# A minibinder against a Streptomyces DUF2190 family protein

The target was a DUF2190 family protein from Streptomyces: MKVAIVTANGSDSAAGTEATGGSYVRKTLTVGAAASGATSNSADLVWTGMPAGTFVGTEIWDSAGTPVRLWYGPLAASRTLLAGDELKITAGALTFALS

The starting binder was: SNAGLSPAEAAELAALRRAYKKELTDRLFMNMRELQDFEGEDEARLARMLKRQILLLRHILDGPYDSIEEFRRDVEEFYRMSDDFMREARKALQ

A model of the two together, with the target as the first chain:
């Protein structure tokens, strides 16, 4: 699985608008054991050399040649970056839960 | 919901989702955890089986339905897919 960063969130029927430019690429996701109906990223997710923009959400995509979106959701807080800035989601900060 | 359910049917669907929420949410995140172990070139079949379960569980837990019968069929389908996965994974370990 990989994490994509979006500048606009999608919906159940359509993917959001993924970040483009700079050194941005999707990053490998690892998750911990599910506990109490939740899990989270088990390792830091670090993007260096981000494009300028405001980043509002994440999407989880499989690692296949034609990937499928498995999850989407807003970031806890949007991030406005200048070109070349780093975006870091520390371990445990990207949570997966259903309300 | 905009799935074409009456208010009474929408309330019934919400109640059924609450009843399944804990077990199926735990299963969803277990499948995500297991998928990271099988997303190699050697076990593409098992990875596809897990991905199908994840997508079905997302739909059961949060997706629209046009009837309670469609919801119940999807829950049954998930348990069949889970049993099929366990059987195939057991063969791969032997």
């Amino acid at each position: 699985m990989k994490v994509a960063i979006v500048t606009a969130n999608g919906s159940d029927s359509a993917a959001g608008t993924e970040a483009t430019g700079g050194s941005y690429v999707r990053k490998t996701l690892t998750v911990g054991a599910a506990a109490s109906g939740a899990t989270s990223n088990s390792a830091d997710l670090v993007w260096t050399g981000m494009p300028a923009g405001t980043f509002v959400g994440t999407e989880i995509w499989d690692s296949a040649g034609t990937p499928v979106r498995l999850w989407y959701g807003p970031l806890a807080a949007s991030r406005t970056l200048l070109a070349g800035d780093e975006l870091k989601i520390t371990a445990g900060a990207l949570t997966f839960a259903l309300s | 919901s905009n799935a074409g359910l009456s208010p009474a049917e929408a309330a019934e669907l919400a109640a059924l989702r609450r009843a399944y929420k804990k077990e199926l949410t735990d299963r969803l995140f277990m499948n995500m955890r297991e998928l990271q172990d099988f997303e190699g070139e050697d076990e593409a079949r098992l990875a596809r089986m897990l991905k199908r379960q994840i997508l079905l569980l997302r739909h059961i837990l949060d997706g629209p339905y046009d009837s309670i019968e469609e919801f119940r069929r999807d829950v049954e389908e998930f348990y069949r897919m889970s049993d099929d996965f366990m059987r195939e994974a057991r063969k791969a370990l032997q």

All structures and binding effects described here were computed; none were measured.

## Helix 2 and the target's Leu70 to Tyr72 strand

The first trial, Leu55Trp, changed a leucine on binder helix 2 that lay against target Val68 and Leu70. The mutation was predicted to destabilize the complex relative to the start, and leucine stayed. The variant could not be placed reliably on the target, so no contacts explained the loss.

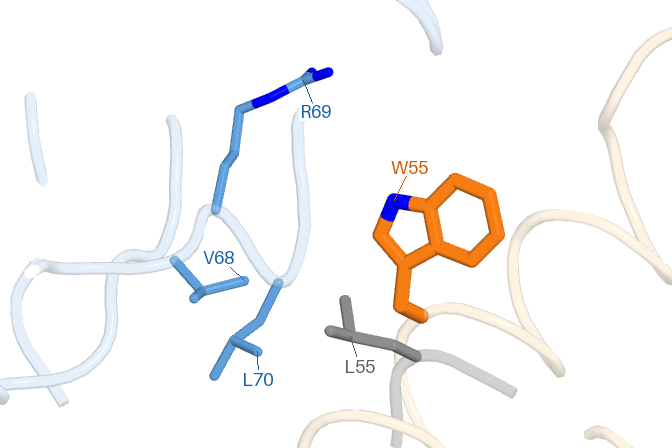
Leu55Trp near target Val68, Arg69 and Leu70, with the old side chain gray, the new one orange and target residues blue. The close-ups each come from a single predicted structure, whose polar contacts are dashed; only those that persist from model to model count as bonds in the text.

Asp62Arg reversed the charge of a helix 2 aspartate that sat close to target Asp12. With this mutation, predicted binding went up sharply, making it the best design so far. The arginine formed a salt bridge with target Asp12, packed against Trp71, Tyr72 and Leu98, and hydrogen-bonded to Tyr72. It probably turned a repulsion into an attraction while covering hydrophobic surface with its long side chain.

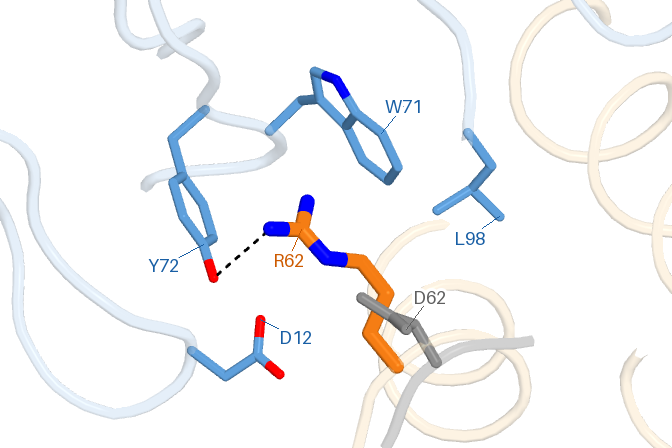
Asp62Arg with target Asp12, Trp71, Tyr72 and Leu98.

## The hydrophobic face of helix 1

Met32Asn replaced a helix 1 methionine that rested on target Met1 and Ile60. The modelled interaction lost much of its strength against the best design so far. Asparagine reached only Met1, and the binder settled into a different pose. A short, polar amide was probably a poor match for this nonpolar patch.

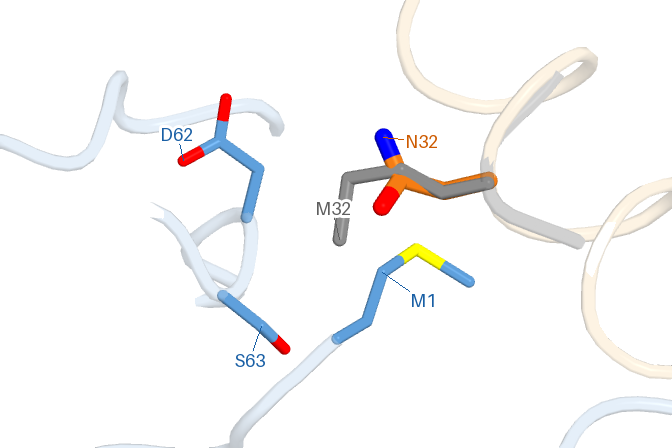
Met32Asn, with the old binder laid onto the new pose, near target Met1, Asp62 and Ser63.

Phe29Ala removed a helix 1 ring that spanned target Gly37, Ala38, Thr39, Trp71, Phe96 and Ala97. The predicted consequence was roughly preserved binding, and phenylalanine stayed. Alanine touched target Ala34, Ala38 and Thr39, while binder Asp26 gained packing against target Gly37. The contacts did not explain why losing so broad a footprint cost so little.

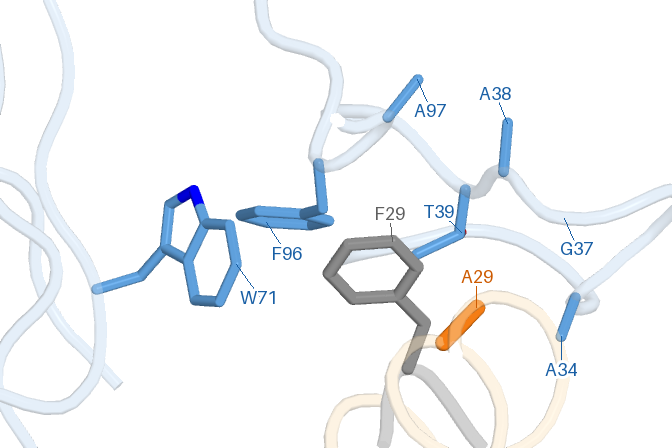
Phe29Ala among target Ala34, Gly37, Ala38, Thr39, Trp71, Phe96 and Ala97.

## Around target Asp12, Leu70 and Trp71

Arg62Tyr exchanged the binder arginine that paired with target Asp12 and lay across Trp71, Tyr72 and Leu98. The computed outcome was a strongly destabilized complex. Tyrosine kept only the Leu98 contact, and binder Arg58 lost its hydrogen bond to the backbone of target Arg69. A neutral ring apparently could not stand in for arginine's charge and flexible reach.

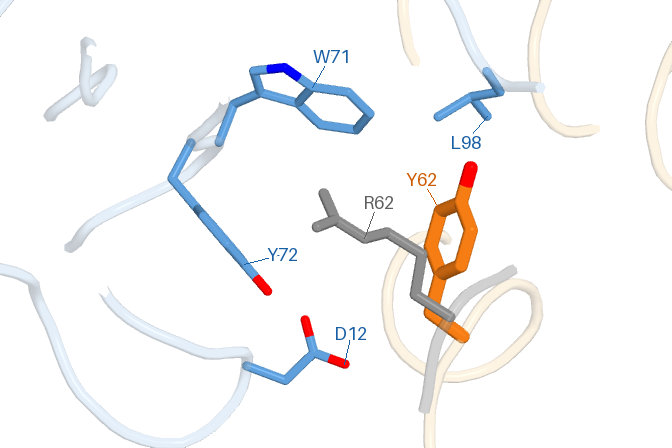
Arg62Tyr beside target Asp12, Trp71, Tyr72 and Leu98.

Leu28Phe enlarged a helix 1 residue that leaned on target Trp71. Predicted binding went up, and the mutation was carried forward. The ring only grazed target Leu70, but binder Lys22 now met target Ser36, and binder Asp26 met target Ala34 and Ala35, while binder Lys21 and Glu39 lost contacts. The benefit may have come from reseating helix 1 against that target loop.

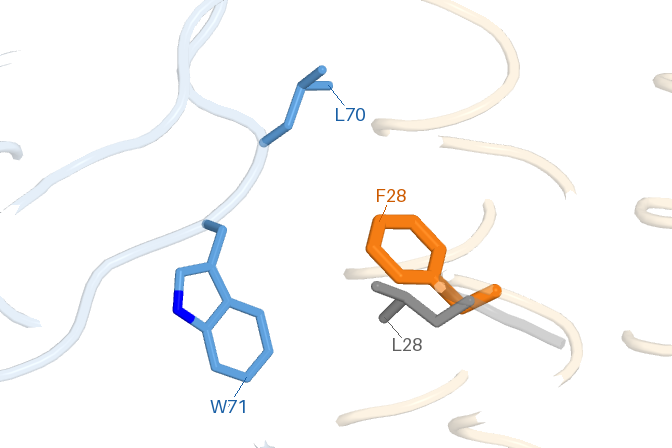
Leu28Phe next to target Leu70 and Trp71.

Leu50Tyr altered a helix 2 leucine in contact with target Leu70. The variant's modelled interaction was far weaker than that of the best design so far. Tyrosine found no lasting partner, and although packing appeared elsewhere, the recently gained loop contacts of binder Lys22 and Asp26 disappeared. The bulkier side chain probably shifted the way the helices sat.

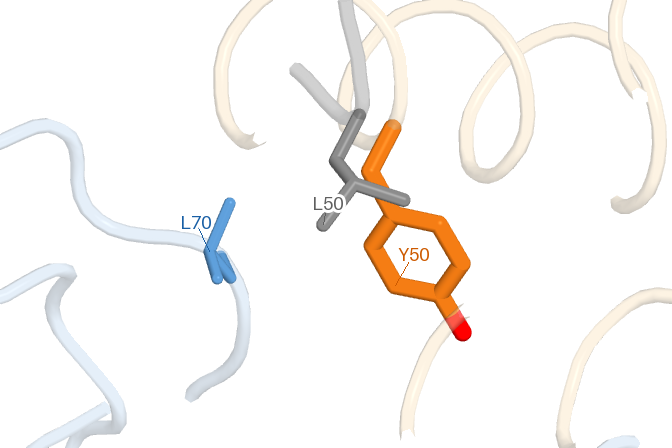
Leu50Tyr with target Leu70.

Arg58Glu reversed a helix 2 charge that formed a salt bridge with target Asp12, touched Tyr72 and lay near the like-charged Arg69. The predicted consequence was weakened binding. Glutamate put a negative charge beside Asp12, and binder Met32 lost touch with target Ile60. As at binder position 62, an acid seemed unwelcome near this aspartate.

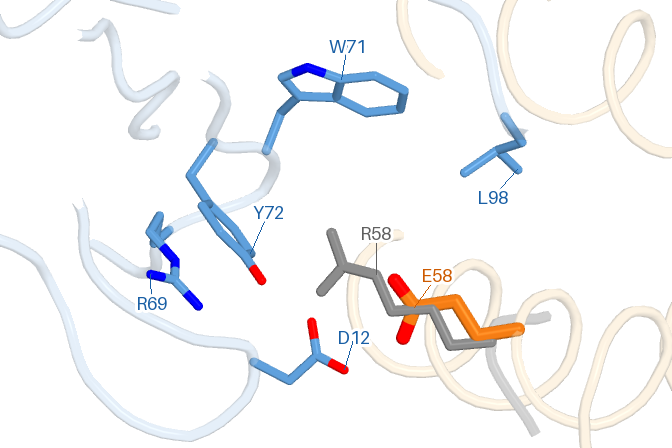
Arg58Glu amid target Asp12, Arg69, Trp71, Tyr72 and Leu98.

## The target's Val31 loop and amino terminus

Arg33Val shortened a helix 1 arginine that ran along target Val31, Gly32 and Ala33 and hydrogen-bonded to the Val31 backbone. This was predicted to destabilize the complex severely. Valine still touched Val31, but the hydrogen bond was gone, and binder Asp26 lost contacts with target Ala34, Ala35 and Ser36. Arginine's length and donor groups probably helped hold the helix along the exposed loop backbone.

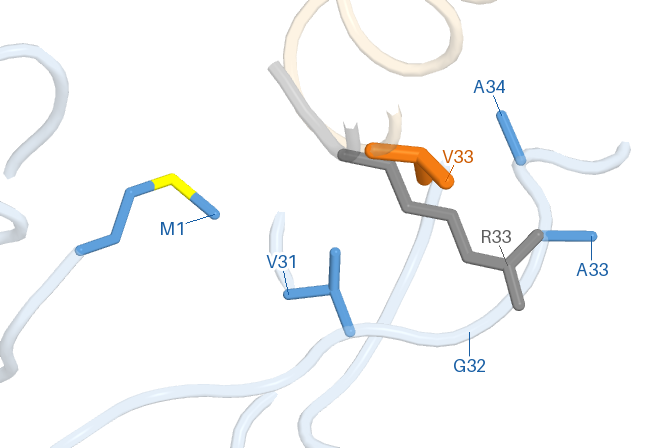
Arg33Val facing target Met1 and Val31 through Ala34.

Met32Leu + Ile54Met changed both helices: binder Met32 touched target Met1, Val31 and Ile60, while binder Ile54 only brushed target Leu70 and Leu98. With the pair applied, predicted binding rose greatly, and this became the best design so far. Leu32 sat against target Met1, Ile60 and Leu70, and Met54 against Leu70 and Trp71. Binder Lys51, Leu55 and Leu57 also gained packing. A closer hydrophobic fit was the likely cause, though neither mutation was tested alone.

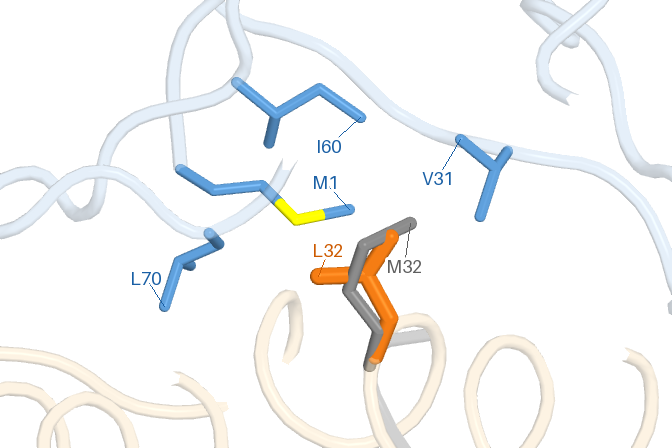
Met32Leu among target Met1, Val31, Ile60 and Leu70.

Arg33Val + Gln36Leu replaced helix 1 residues that both hydrogen-bonded to the backbone of target Val31, the arginine also lying along Val31 to Ala33 and the glutamine against Thr30. The computed interaction lost a great deal of strength. Valine touched target Val31, and leucine touched Met1, Thr30 and Val31, but neither side chain could donate a hydrogen bond. Arg33Val had been costly alone, so leucine's share remained uncertain.

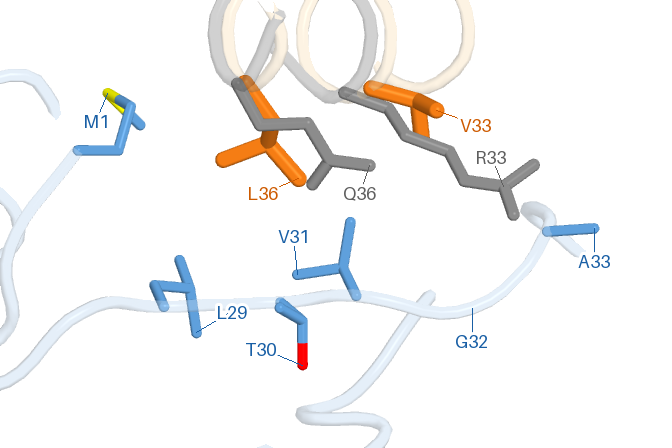
Arg33Val + Gln36Leu along target Met1 and Leu29 through Ala33.

Leu35Asn + Ala47Leu altered a helix 1 leucine that skimmed target Asp62 and Leu70, and a helix 2 alanine resting on that same aspartate. The predicted consequence was greatly weakened binding. Asparagine made no consistent contact, the new leucine reached target Met1 and Asp62, and binder Lys21 and Asp26 each lost hydrogen bonding to the target backbone. Either the added bulk or the lost hydrophobic side chain could have unsettled the fit.

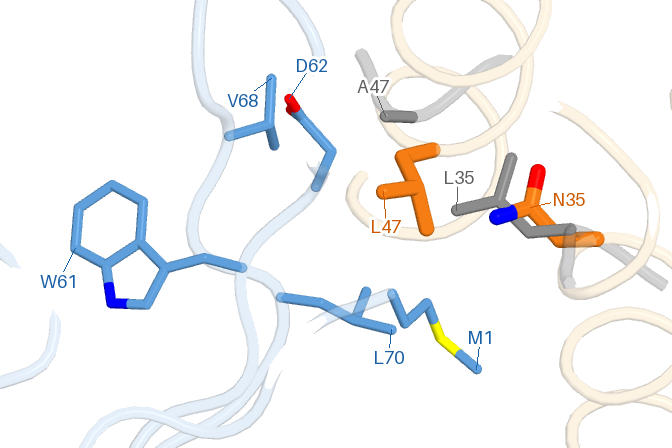
Leu35Asn + Ala47Leu near target Met1, Trp61, Asp62, Val68 and Leu70.

Gln36Glu put an acid in place of the binder amide that lay on target Thr30 and bonded to the Val31 backbone. The complex was predicted to be about as stable as before, and glutamine stayed. Glutamate kept those contacts and added target Met1. Its similar length and ability to accept a backbone hydrogen bond probably sufficed.

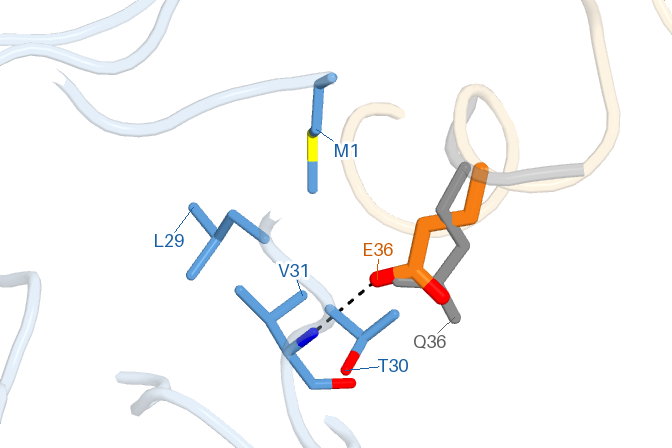
Gln36Glu beside target Met1, Leu29, Thr30 and Val31.

## Target Ile60 to Leu70, and Leu98

Ala47Lys + Arg62Asn changed two helix 2 residues, the alanine against target Asp62 and the arginine, which by now touched only target Leu98. Predicted binding went down. Lysine made a salt bridge with target Asp62, met Val68 and hydrogen-bonded to the Thr66 backbone, while asparagine scarcely reached Leu98. Binder Glu43 also lost contacts with target Asp62 and Ser63. These losses may have outweighed the new salt bridge, but the two mutations' effects could not be separated.

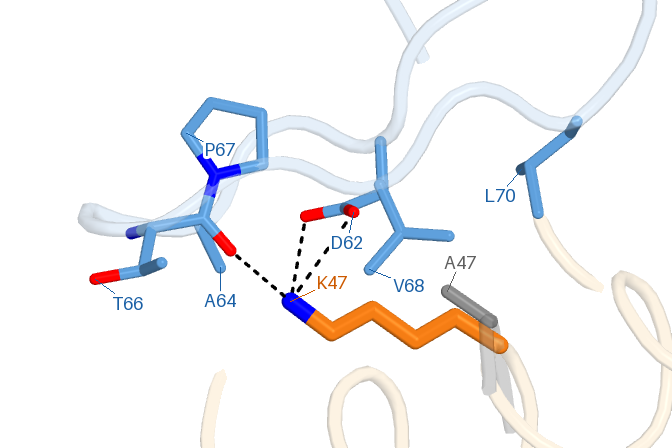
Ala47Lys with target Asp62, Ala64, Thr66, Pro67, Val68 and Leu70.

Leu32Tyr introduced a ring where the binder leucine nestled among target Met1, Ile60 and Leu70. The modelled interaction fell far below that of the best design so far. Tyrosine touched target Met1, Val31, Leu70 and Phe96 but missed Ile60, and binder Lys22 came away from target Ser36 and Gly37. Taken with the asparagine result, this suggested a site suited to medium-sized, nonpolar side chains.

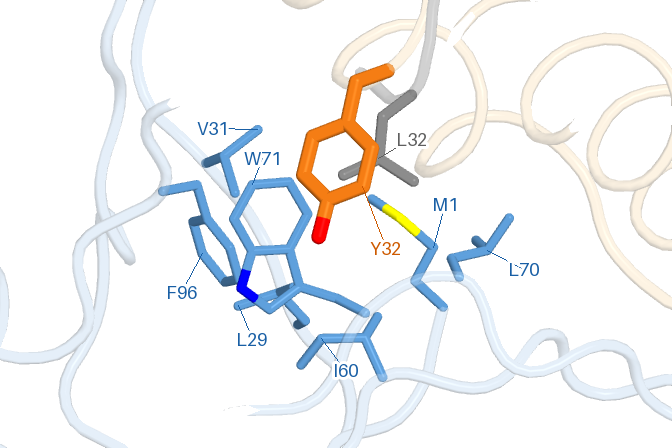
Leu32Tyr among target residues including Met1, Val31, Ile60, Leu70 and Phe96.

## The edges of the interface

Arg48Val replaced a helix 2 arginine that had only glancing contact with target Val68. The predicted consequence was essentially preserved binding, and the mutation was not adopted. Valine was just as marginal against Val68, so this position probably contributed little.

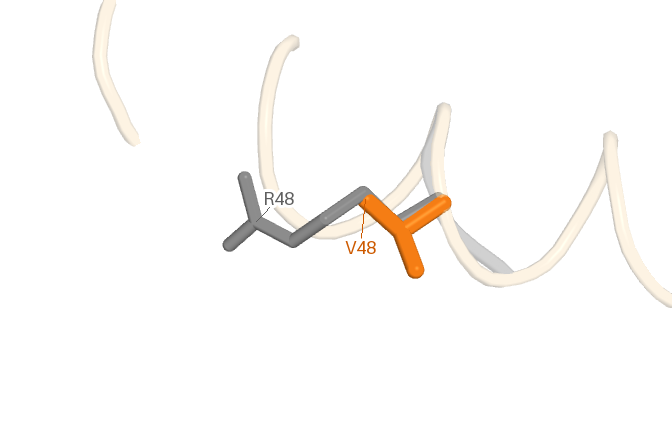
Arg48Val, with no target residue close enough to be drawn.

Arg62Val shortened the helix 2 arginine lying against target Leu98. It was predicted to destabilize the complex. Valine held no steady contact, binder Leu55 and Leu57 lost their packing on target Asp12 and Trp71 respectively, and binder Arg58 lost its bond to the target Tyr72 backbone. Even without its earlier salt bridge, the long, positive side chain seemed to help seat this end of the helix.

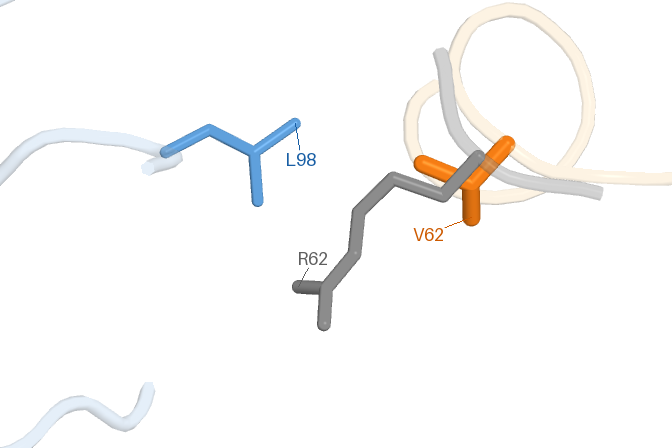
Arg62Val next to target Leu98.

Arg48Ala + Leu50Val trimmed two helix 2 residues that lightly brushed target Val68 and Leu70 respectively. Predicted binding stayed about flat, and the pair was not carried forward. Alanine remained at the fringe of Val68, while valine packed against Leu70. Binder position 50 apparently tolerated a smaller aliphatic residue much more readily than it had tyrosine.

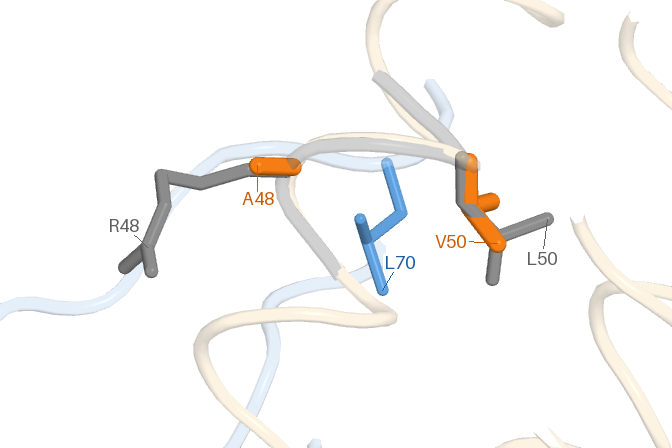
Arg48Ala + Leu50Val with target Leu70.

Gln36Ser shortened the helix 1 glutamine that touched target Thr30 and hydrogen-bonded to the Val31 backbone. The computed interaction lost strength against the best design so far. Serine gave up both contacts and only grazed target Met1 and Leu29. Since glutamate had been tolerated, the position probably needed reach as well as polarity.

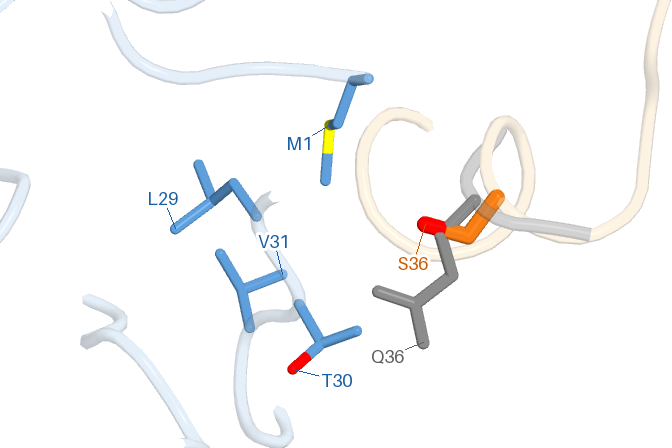
Gln36Ser near target Met1, Leu29, Thr30 and Val31.

## The whole interface

The best design overall carried Leu28Phe + Met32Leu + Ile54Met + Asp62Arg. It was predicted to bind far better than the start, and its interface was modelled with confidence.

Its sequence was: SNAGLSPAEAAELAALRRAYKKELTDRFFMNLRELQDFEGEDEARLARMLKRQMLLLRHILRGPYDSIEEFRRDVEEFYRMSDDFMREARKALQ

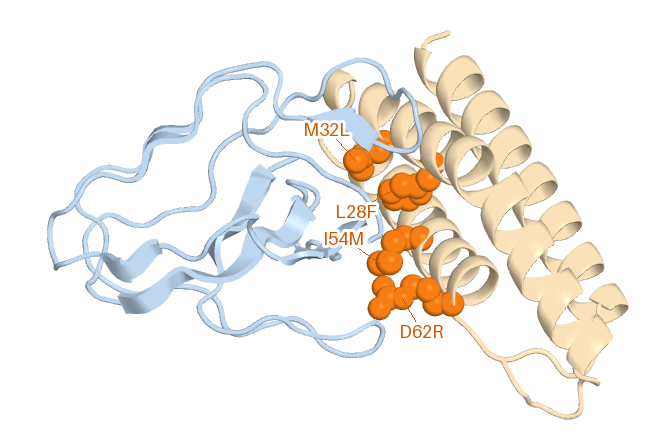
The whole final complex, with the target pale blue, the binder pale orange and side chains that differ from the start as orange spheres.

The predictions favored a hydrophobic center fitted to target Met1, Ile60, Leu70 and Trp71. On the binder, that meant a medium-sized nonpolar residue at position 32, best as leucine together with Met54, and phenylalanine at 28, which finally rested on target Trp71. Binder Phe29 covered a broad surface, although alanine did about as well when tried.

Around that center, the predictions favored long polar side chains. Binder Arg33 and either glutamine or glutamate at 36 held the backbone of target Val31, while binder Asp26, never mutated, bonded to the backbone farther along the loop. On helix 2, arginine was preferred at both 58 and 62, the former ending up paired with target Asp12 and the latter against Leu98. Binder position 48 was permissive.

The models disfavored acids near target Asp12, short replacements at binder positions 33, 36 and 62, asparagine at 32, tyrosine at 32, 50 or 62, and tryptophan at 55. New local contacts often came with losses elsewhere, so the favored side chains appeared to be those that fitted their own site while leaving both helices seated on the target.